Researcher: A helical leucine sits amid charged side chains on our target, a GST N-terminal domain-containing protein from Bdellovibrionota. The binder is a nanobody, numbered sequentially rather than by an antibody scheme.

The target sequence is: MRLQKLTETNILSVNKMSTLYHYVHCPYCIRVRMTLAFLDENYRDQVLQYDDESTPLKLTGVKMLPIWQDKSGKAMNESLDIIKHLDKDNRIPALKQADNEELENWLSKLGSNVHNLAMPYWVWTPEFKESSRNYFEAKKSKKRGPFKELAKNRNHFEEQIIKDLKYFESNLTPWYKSEEFTLADIMVAAHLWGLFVVPEFRFSDKMHSYLMAVKSKTKFDYHAPFWAN

The starting binder is: EVQLLESGGGEVQPGGSLRLSCAASGFTVSDEFVSWYRQAPGKQREWVSTIGPRGDTAYAESVKGRFTISRDNAKNTLYLQMSSLRAEDTAVYYCAKRDDDSGSGSSSLLFYWGQGTLVTVKP

Here is the predicted structure of the unmutated complex.
């Protein structure tokens, strides 16, 4: 790639490519990454450091990712709003309202346990600079306690996750409460991909097969940012 | 318990100035991202300004150059200095603090809100 020509092209074509600003392990960012892969959208992938306060603040006024910035430079956050914006042709069906409310309640419980189990390991993947790791741990420890203590208590969180996943498995027909792939499958899978970072954690055969079916359906590759070098 | 109490609203002529205050308790203002929002009658609540823990500030385009966000760490209080006020600035102004752990299964922004203070710019 010719650096001088690329620089000139980028200056002349300001905001011609949409950008996703995201954290690699954040389930809400992963929802958007899965959607973009499913829709086969071209975009600039911009991983931010957790201690970068200025970029999110300048874009939306809130330190929160994901952020989608369209070709005009207009930025938005909120993962489900971004998905609705991207899926203009309604290629991703939603569940019935009652089923979606049940799913949201279940995800709240699941997400808390996944974060407690996985965050102590997430901070060691290659995209974390030391300052960002320290920032992330300091921020998350306020409610969750020290990461060393979370890691010592991992069996508790694993047991709760496994229990929640057994319930989830009973609702696969073959997708969650549906014969077809829906937004619910994106939402659930997005909370689970980060568990692949946890040493020695293993999904049941059925859950692993489900996640591979989701990967195949969406063409999503969770590990690509780790190995792109 | 997080509490936010806005004050300083009132009536003002076009081109006038007001300073809004938000007394905070249950958290330290200087450790957080704290914001001003406003809501005009019949409209959705809109973001006005934010100040972060390291002092970075951001402003909605409609208020840039006219409004200044600041804080007093000793008083644990957030401020909004408003100048060159226009009729379209008429709204109830709210201070807000984001919930740091809003990712606990929810994708929506979770905020703690004050009750608001009314600013009226006379036509």

Modeller: That leucine, L57, meets the binder's F33, T50 and A58, while CDR3 reaches target Y28, E78 and R144. All structures and binding effects here are computed, and none has been checked by experiment.

Researcher: In CDR3, S102 has no lasting target contact. Will S to I at position 102 let the binder engage more strongly?

Modeller: No, about as strongly, by prediction. Isoleucine meets target K140, but binder D101 loses K143 and its salt bridge to R144, perhaps cancelling the gain. The start remains the running best.

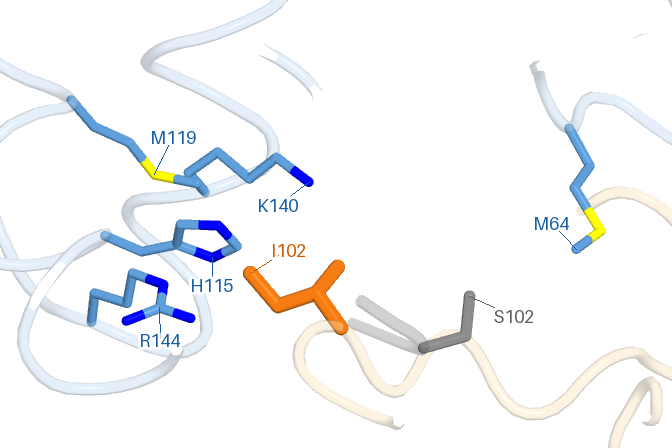
S to I at position 102 near target K140 and R144, with the old side chain gray, the new orange and target residues blue. Dashes in these pictures mark polar contacts in a single prediction; a bond that most other predictions lack is treated as absent in the text.

Researcher: Binder S108 grazes target E78. Is the candidate with S to F at position 108 a poorer binder than the running best?

Modeller: No, it is predicted to be equivalent. The ring finds no steady partner, so its bulk apparently adds nothing.

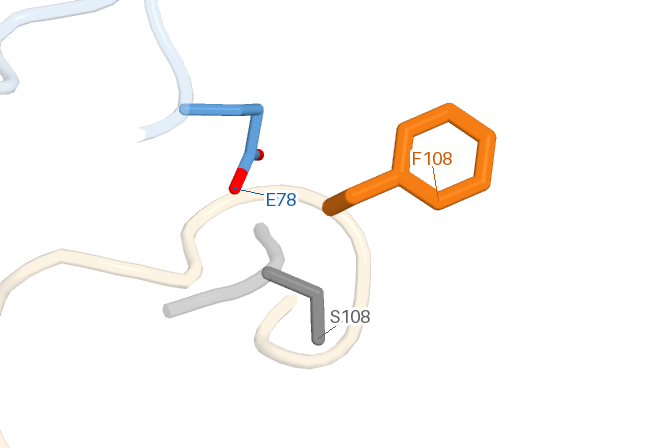
S to F at position 108, with target E78.

Researcher: Binder G103 makes a backbone hydrogen bond to target Y28. Would you expect G to D at position 103 to destabilise the complex?

Modeller: No, the complex is likely stabilised, and this becomes the running best. Aspartate keeps that bond, hydrogen-bonds to target H115 and forms a salt bridge with R144, while binder S107 gains a hydrogen bond to E78. A carboxylate plausibly suits this basic patch.

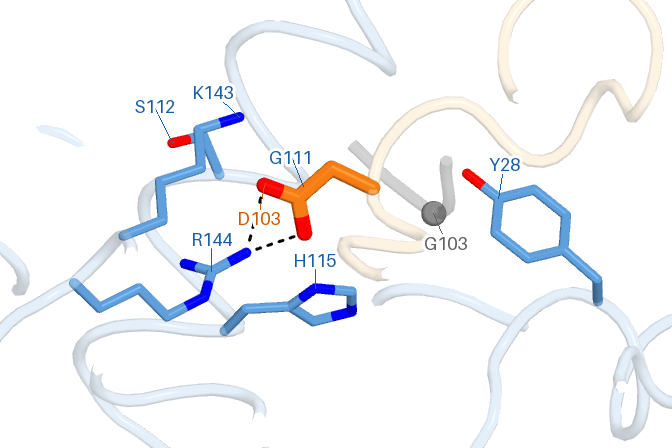
G to D at position 103, with target Y28, H115 and R144.

Researcher: In CDR2, A58 rests against target L57. How does A to G at position 58 change affinity?

Modeller: It probably raises it, and the mutation stays. Glycine only skims target L57 and K58, and CDR3 loses salt bridges, but binder T50 and D56 settle against G61 and S54 respectively. Removing the methyl may let CDR2 sit closer.

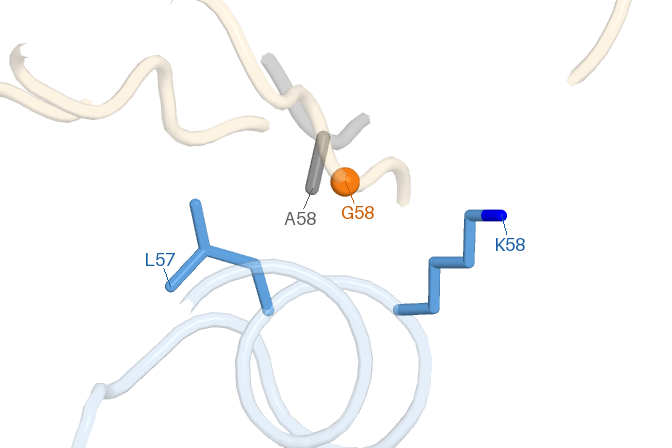
A to G at position 58, with target L57 and K58.

Researcher: Binder T50 contacts target L57 and G61, hydrogen-bonding to the latter's backbone, and S106 contacts Y28 and E78. Will T to P at position 50 with S to K at position 106 strengthen engagement?

Modeller: Yes, predicted binding is stronger, and both carry forward. Proline keeps the packing without the hydrogen bond, and lysine just brushes Y28. The nonpolar ring may suit L57, but neither mutation is isolated here.

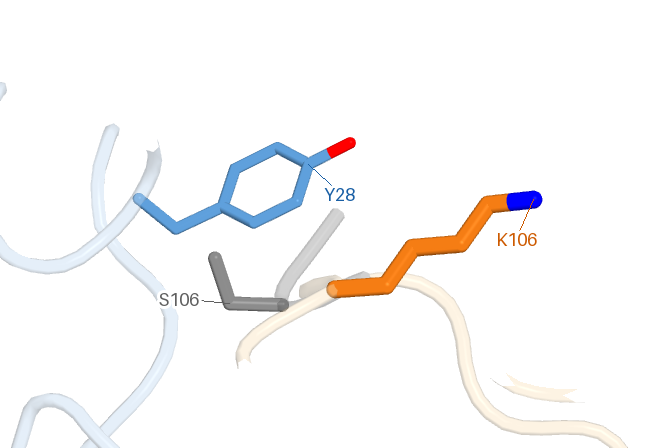
S to K at position 106, with target Y28.

Researcher: Binder S107 lies against target E78, and L109 against M64. Do S to T at position 107 and L to Y at position 109 make a poorer binder?

Modeller: No, an equivalent one in the model, so neither stays. Threonine hydrogen-bonds to E78, while tyrosine loses M64. Either the effects cancel or both are small.

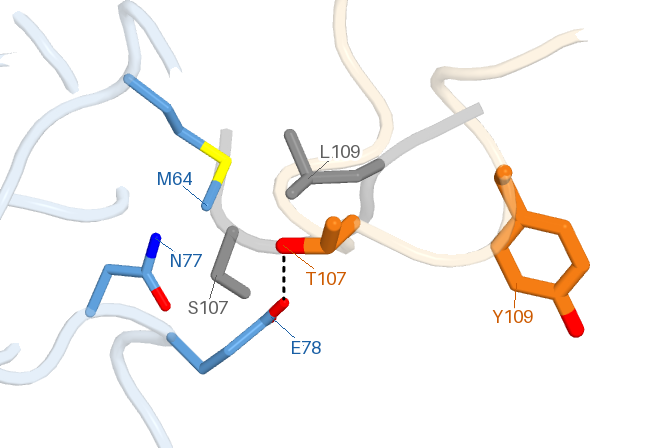
S to T at position 107 and L to Y at position 109, with target M64 and E78.

Researcher: Binder D100 grazes target K142, and L109 still meets M64. Would D to Y at position 100 with L to F at position 109 destabilise the complex?

Modeller: No, stability likely stays the same. Tyrosine leans on target K139 and binder D103 pairs with K143, possibly offsetting phenylalanine's loss of M64.

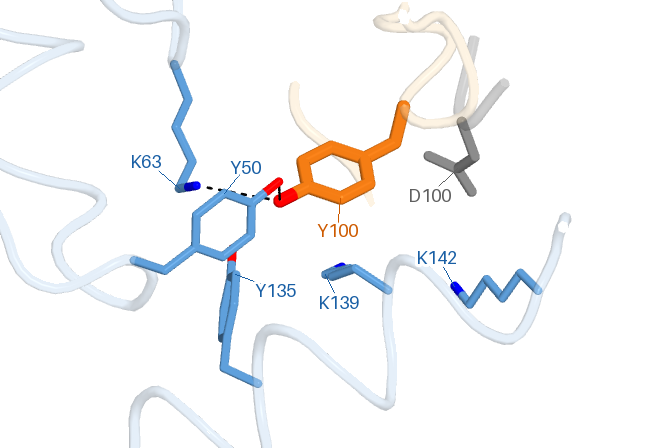
D to Y at position 100, with target K139 and K142.

Researcher: Binder G105 hardly reaches target Y28. How does G to I at position 105 change affinity?

Modeller: It probably leaves it unchanged. Isoleucine does pack against Y28, and the contacts don't explain why that brings no benefit.

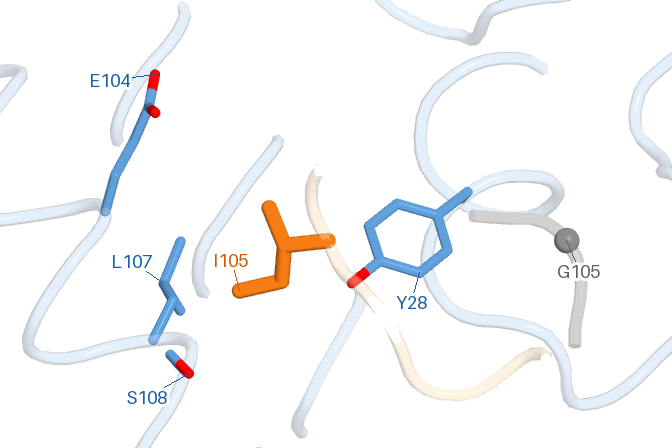
G to I at position 105, with target Y28.

Researcher: Binder G58 skims target L57 and K58. Will G to W at position 58 let it engage more strongly?

Modeller: No, less strongly, as modelled. Tryptophan contacts target E53, S54 and L57, but the binder shifts, and its R54 loses D51 and E53. The ring seems too bulky for the previous fit.

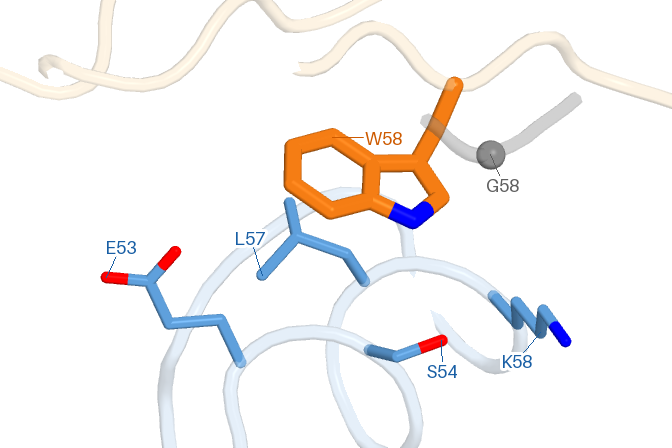
G to W at position 58, with target E53, S54 and L57.

Researcher: Binder G52 lightly touches target E53 and L57, as G58 does L57 and K58. Is the candidate with G to Y at both positions 52 and 58 a poorer binder?

Modeller: Yes, far poorer by prediction. Both rings reach L57, but the binder moves, its F33 losing E53 and K63 and its P50 losing L57. Crowding is plausible, though neither ring can be blamed alone.

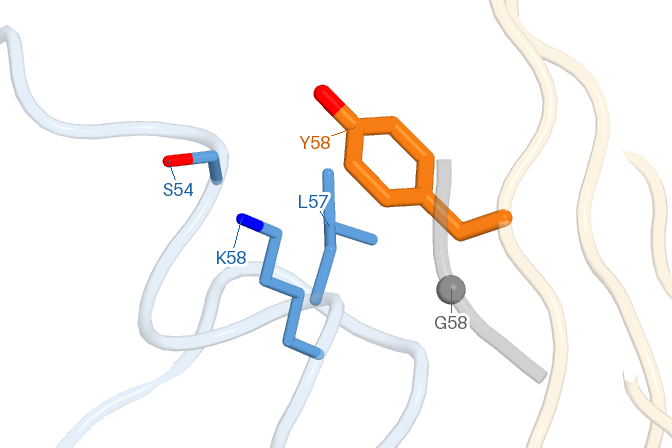
G to Y at position 58, with target S54, L57 and K58.

Researcher: Binder D100 and S104 only brush target K142 and Y28, respectively. Would D to S at position 100 with S to T at position 104 destabilise the complex?

Modeller: No, it is likely just as stable. Neither replacement holds a contact, and there was apparently little to lose.

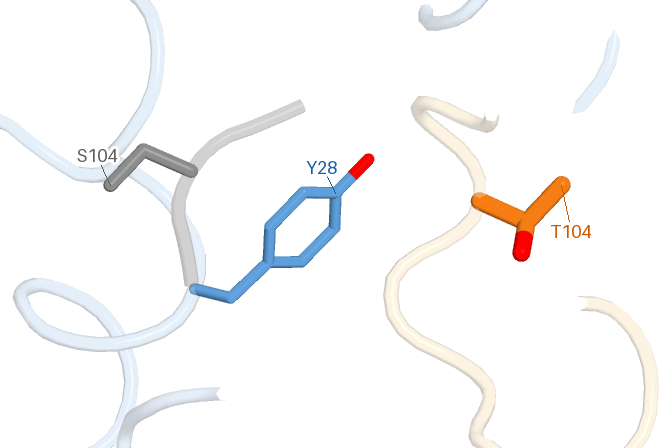
S to T at position 104, with target Y28.

Researcher: Binder K106 grazes target Y28. How does K to A at position 106 change affinity?

Modeller: It probably leaves it unchanged, so lysine stays. Alanine faintly touches target M64 and E78. The lysine looks dispensable, hinting that proline supplied their joint gain.

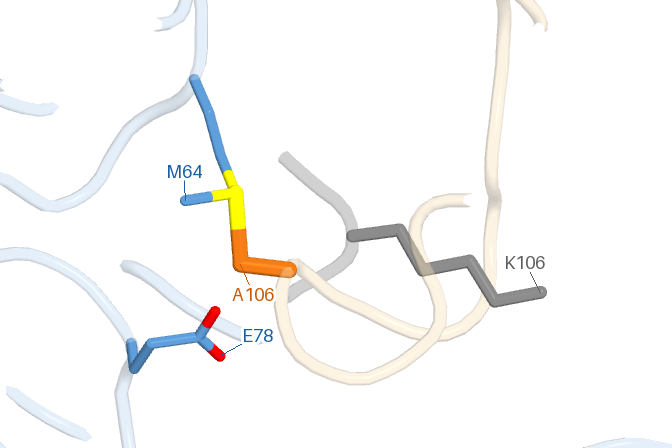
K to A at position 106, with target M64 and E78.

Researcher: In CDR2, P53 rests on target E53. Will P to N at position 53 strengthen engagement?

Modeller: No, predicted binding is weaker. Asparagine makes hydrogen bonds to target E53 and K139, but these may not repay the loss of proline's packing and rigidity.

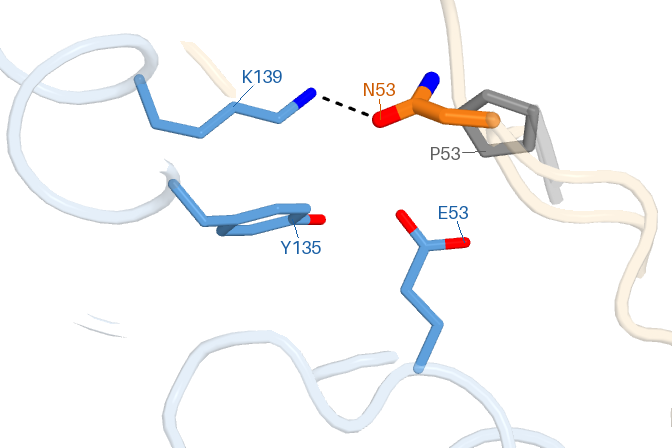
P to N at position 53, with target E53 and K139.

Researcher: Binder G58 skims target L57 and K58, and D103 pairs with R144. Do G to T at position 58 and D to N at position 103 make a poorer binder?

Modeller: Yes, a far poorer one is predicted. Threonine presses on L57 and K58, while asparagine hydrogen-bonds to target Y28, H115 and R144 but cannot form the salt bridge. Added bulk, lost charge or both could be responsible, despite new salt bridges elsewhere.

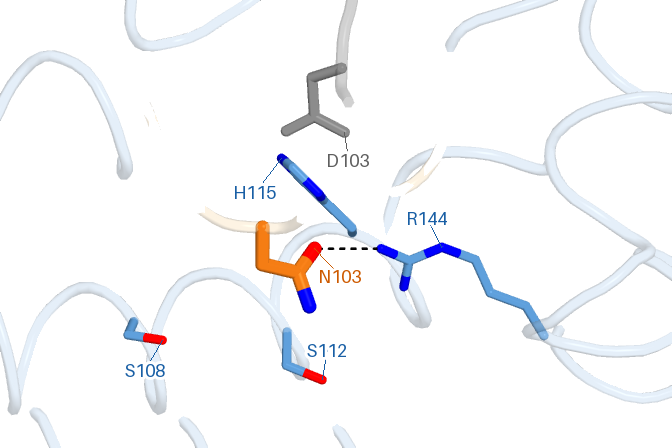
D to N at position 103, with target S112, H115 and R144.

Researcher: Binder S107 lies against target E78. Would S to T at position 107 alone destabilise the complex?

Modeller: No, stability likely stays the same. The hydrogen bonds to E78 appear again without benefit, perhaps because they merely replace bonds to water.

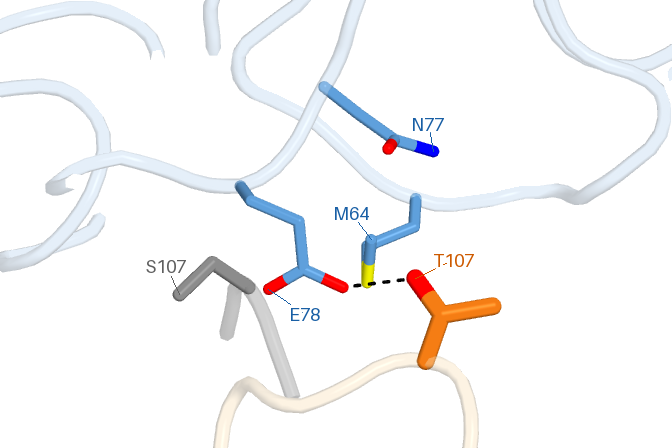
S to T at position 107, with target N77 and E78.

Researcher: Binder P50 sits against target L57 and G61, and S107 against E78. How do P to M at position 50 and S to L at position 107 change affinity?

Modeller: They probably lower it greatly. No reliable bound arrangement emerges, so contacts cannot explain the drop or single out either mutation.

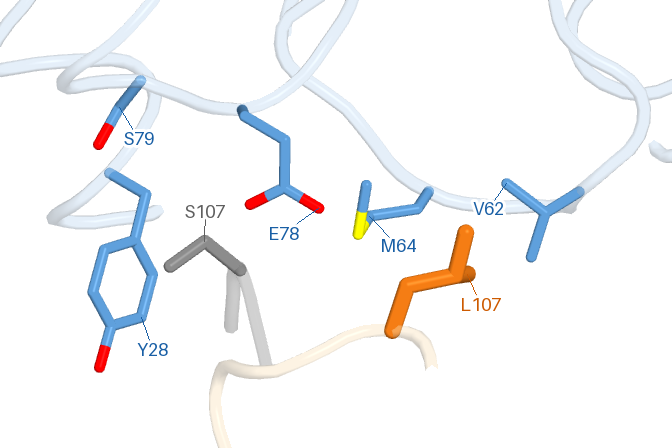
S to L at position 107, overlaid on the earlier pose near target M64 and E78.

Researcher: Binder G52 brushes target E53 and L57, while R54 hydrogen-bonds to the D51 backbone and contacts E53 and Y135. Will G to K at position 52 with R to Y at position 54 strengthen engagement?

Modeller: No, it is expected to be far weaker. The binder's placement is too uncertain to read contacts, so crowding at 52 and losing arginine beside acidic residues are only guesses.

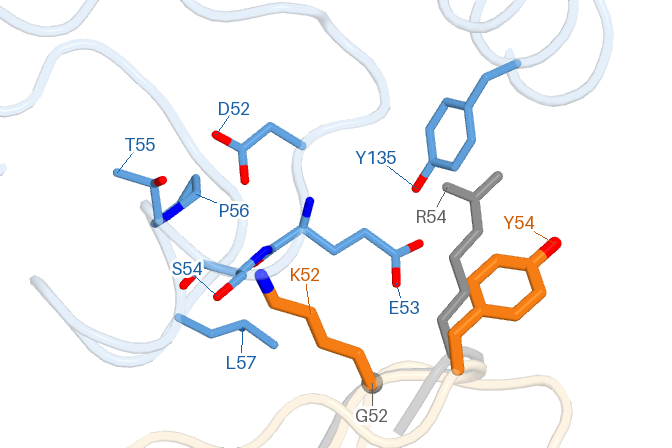
G to K at position 52 and R to Y at position 54, overlaid on the earlier pose near target E53, L57 and Y135.

Researcher: Which candidate is best overall?

Modeller: The one carrying P50, G58, D103 and K106, predicted to bind far better than the start. Its sequence is: EVQLLESGGGEVQPGGSLRLSCAASGFTVSDEFVSWYRQAPGKQREWVSPIGPRGDTGYAESVKGRFTISRDNAKNTLYLQMSSLRAEDTAVYYCAKRDDDSDSGKSSLLFYWGQGTLVTVKP

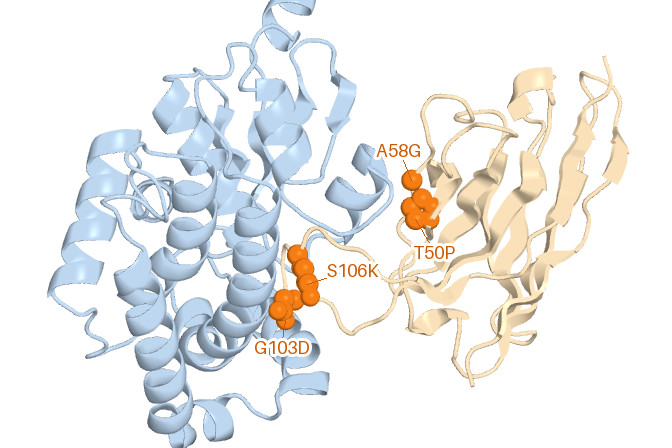
The whole final complex, target pale blue and binder pale orange, with side chains that differ from the start as orange spheres.

Researcher: What does this target want from a binder?

Modeller: The predictions favor a close fit around target L57 and G61, made by binder F33, W47 and P50, with glycine at 58 and possibly at 52. They favor proline at 53 against target E53, with binder R54 alongside, and an acidic side chain at 103 facing target R144. Binder R98 also holds the target's K63 backbone.

Binder positions 100, 102 and 104 to 109 tolerate the substitutions tried, without clear gain. The predictions argue against bulk at 58, and against trading proline at 53, or perhaps the charge at 103, for extra hydrogen bonds.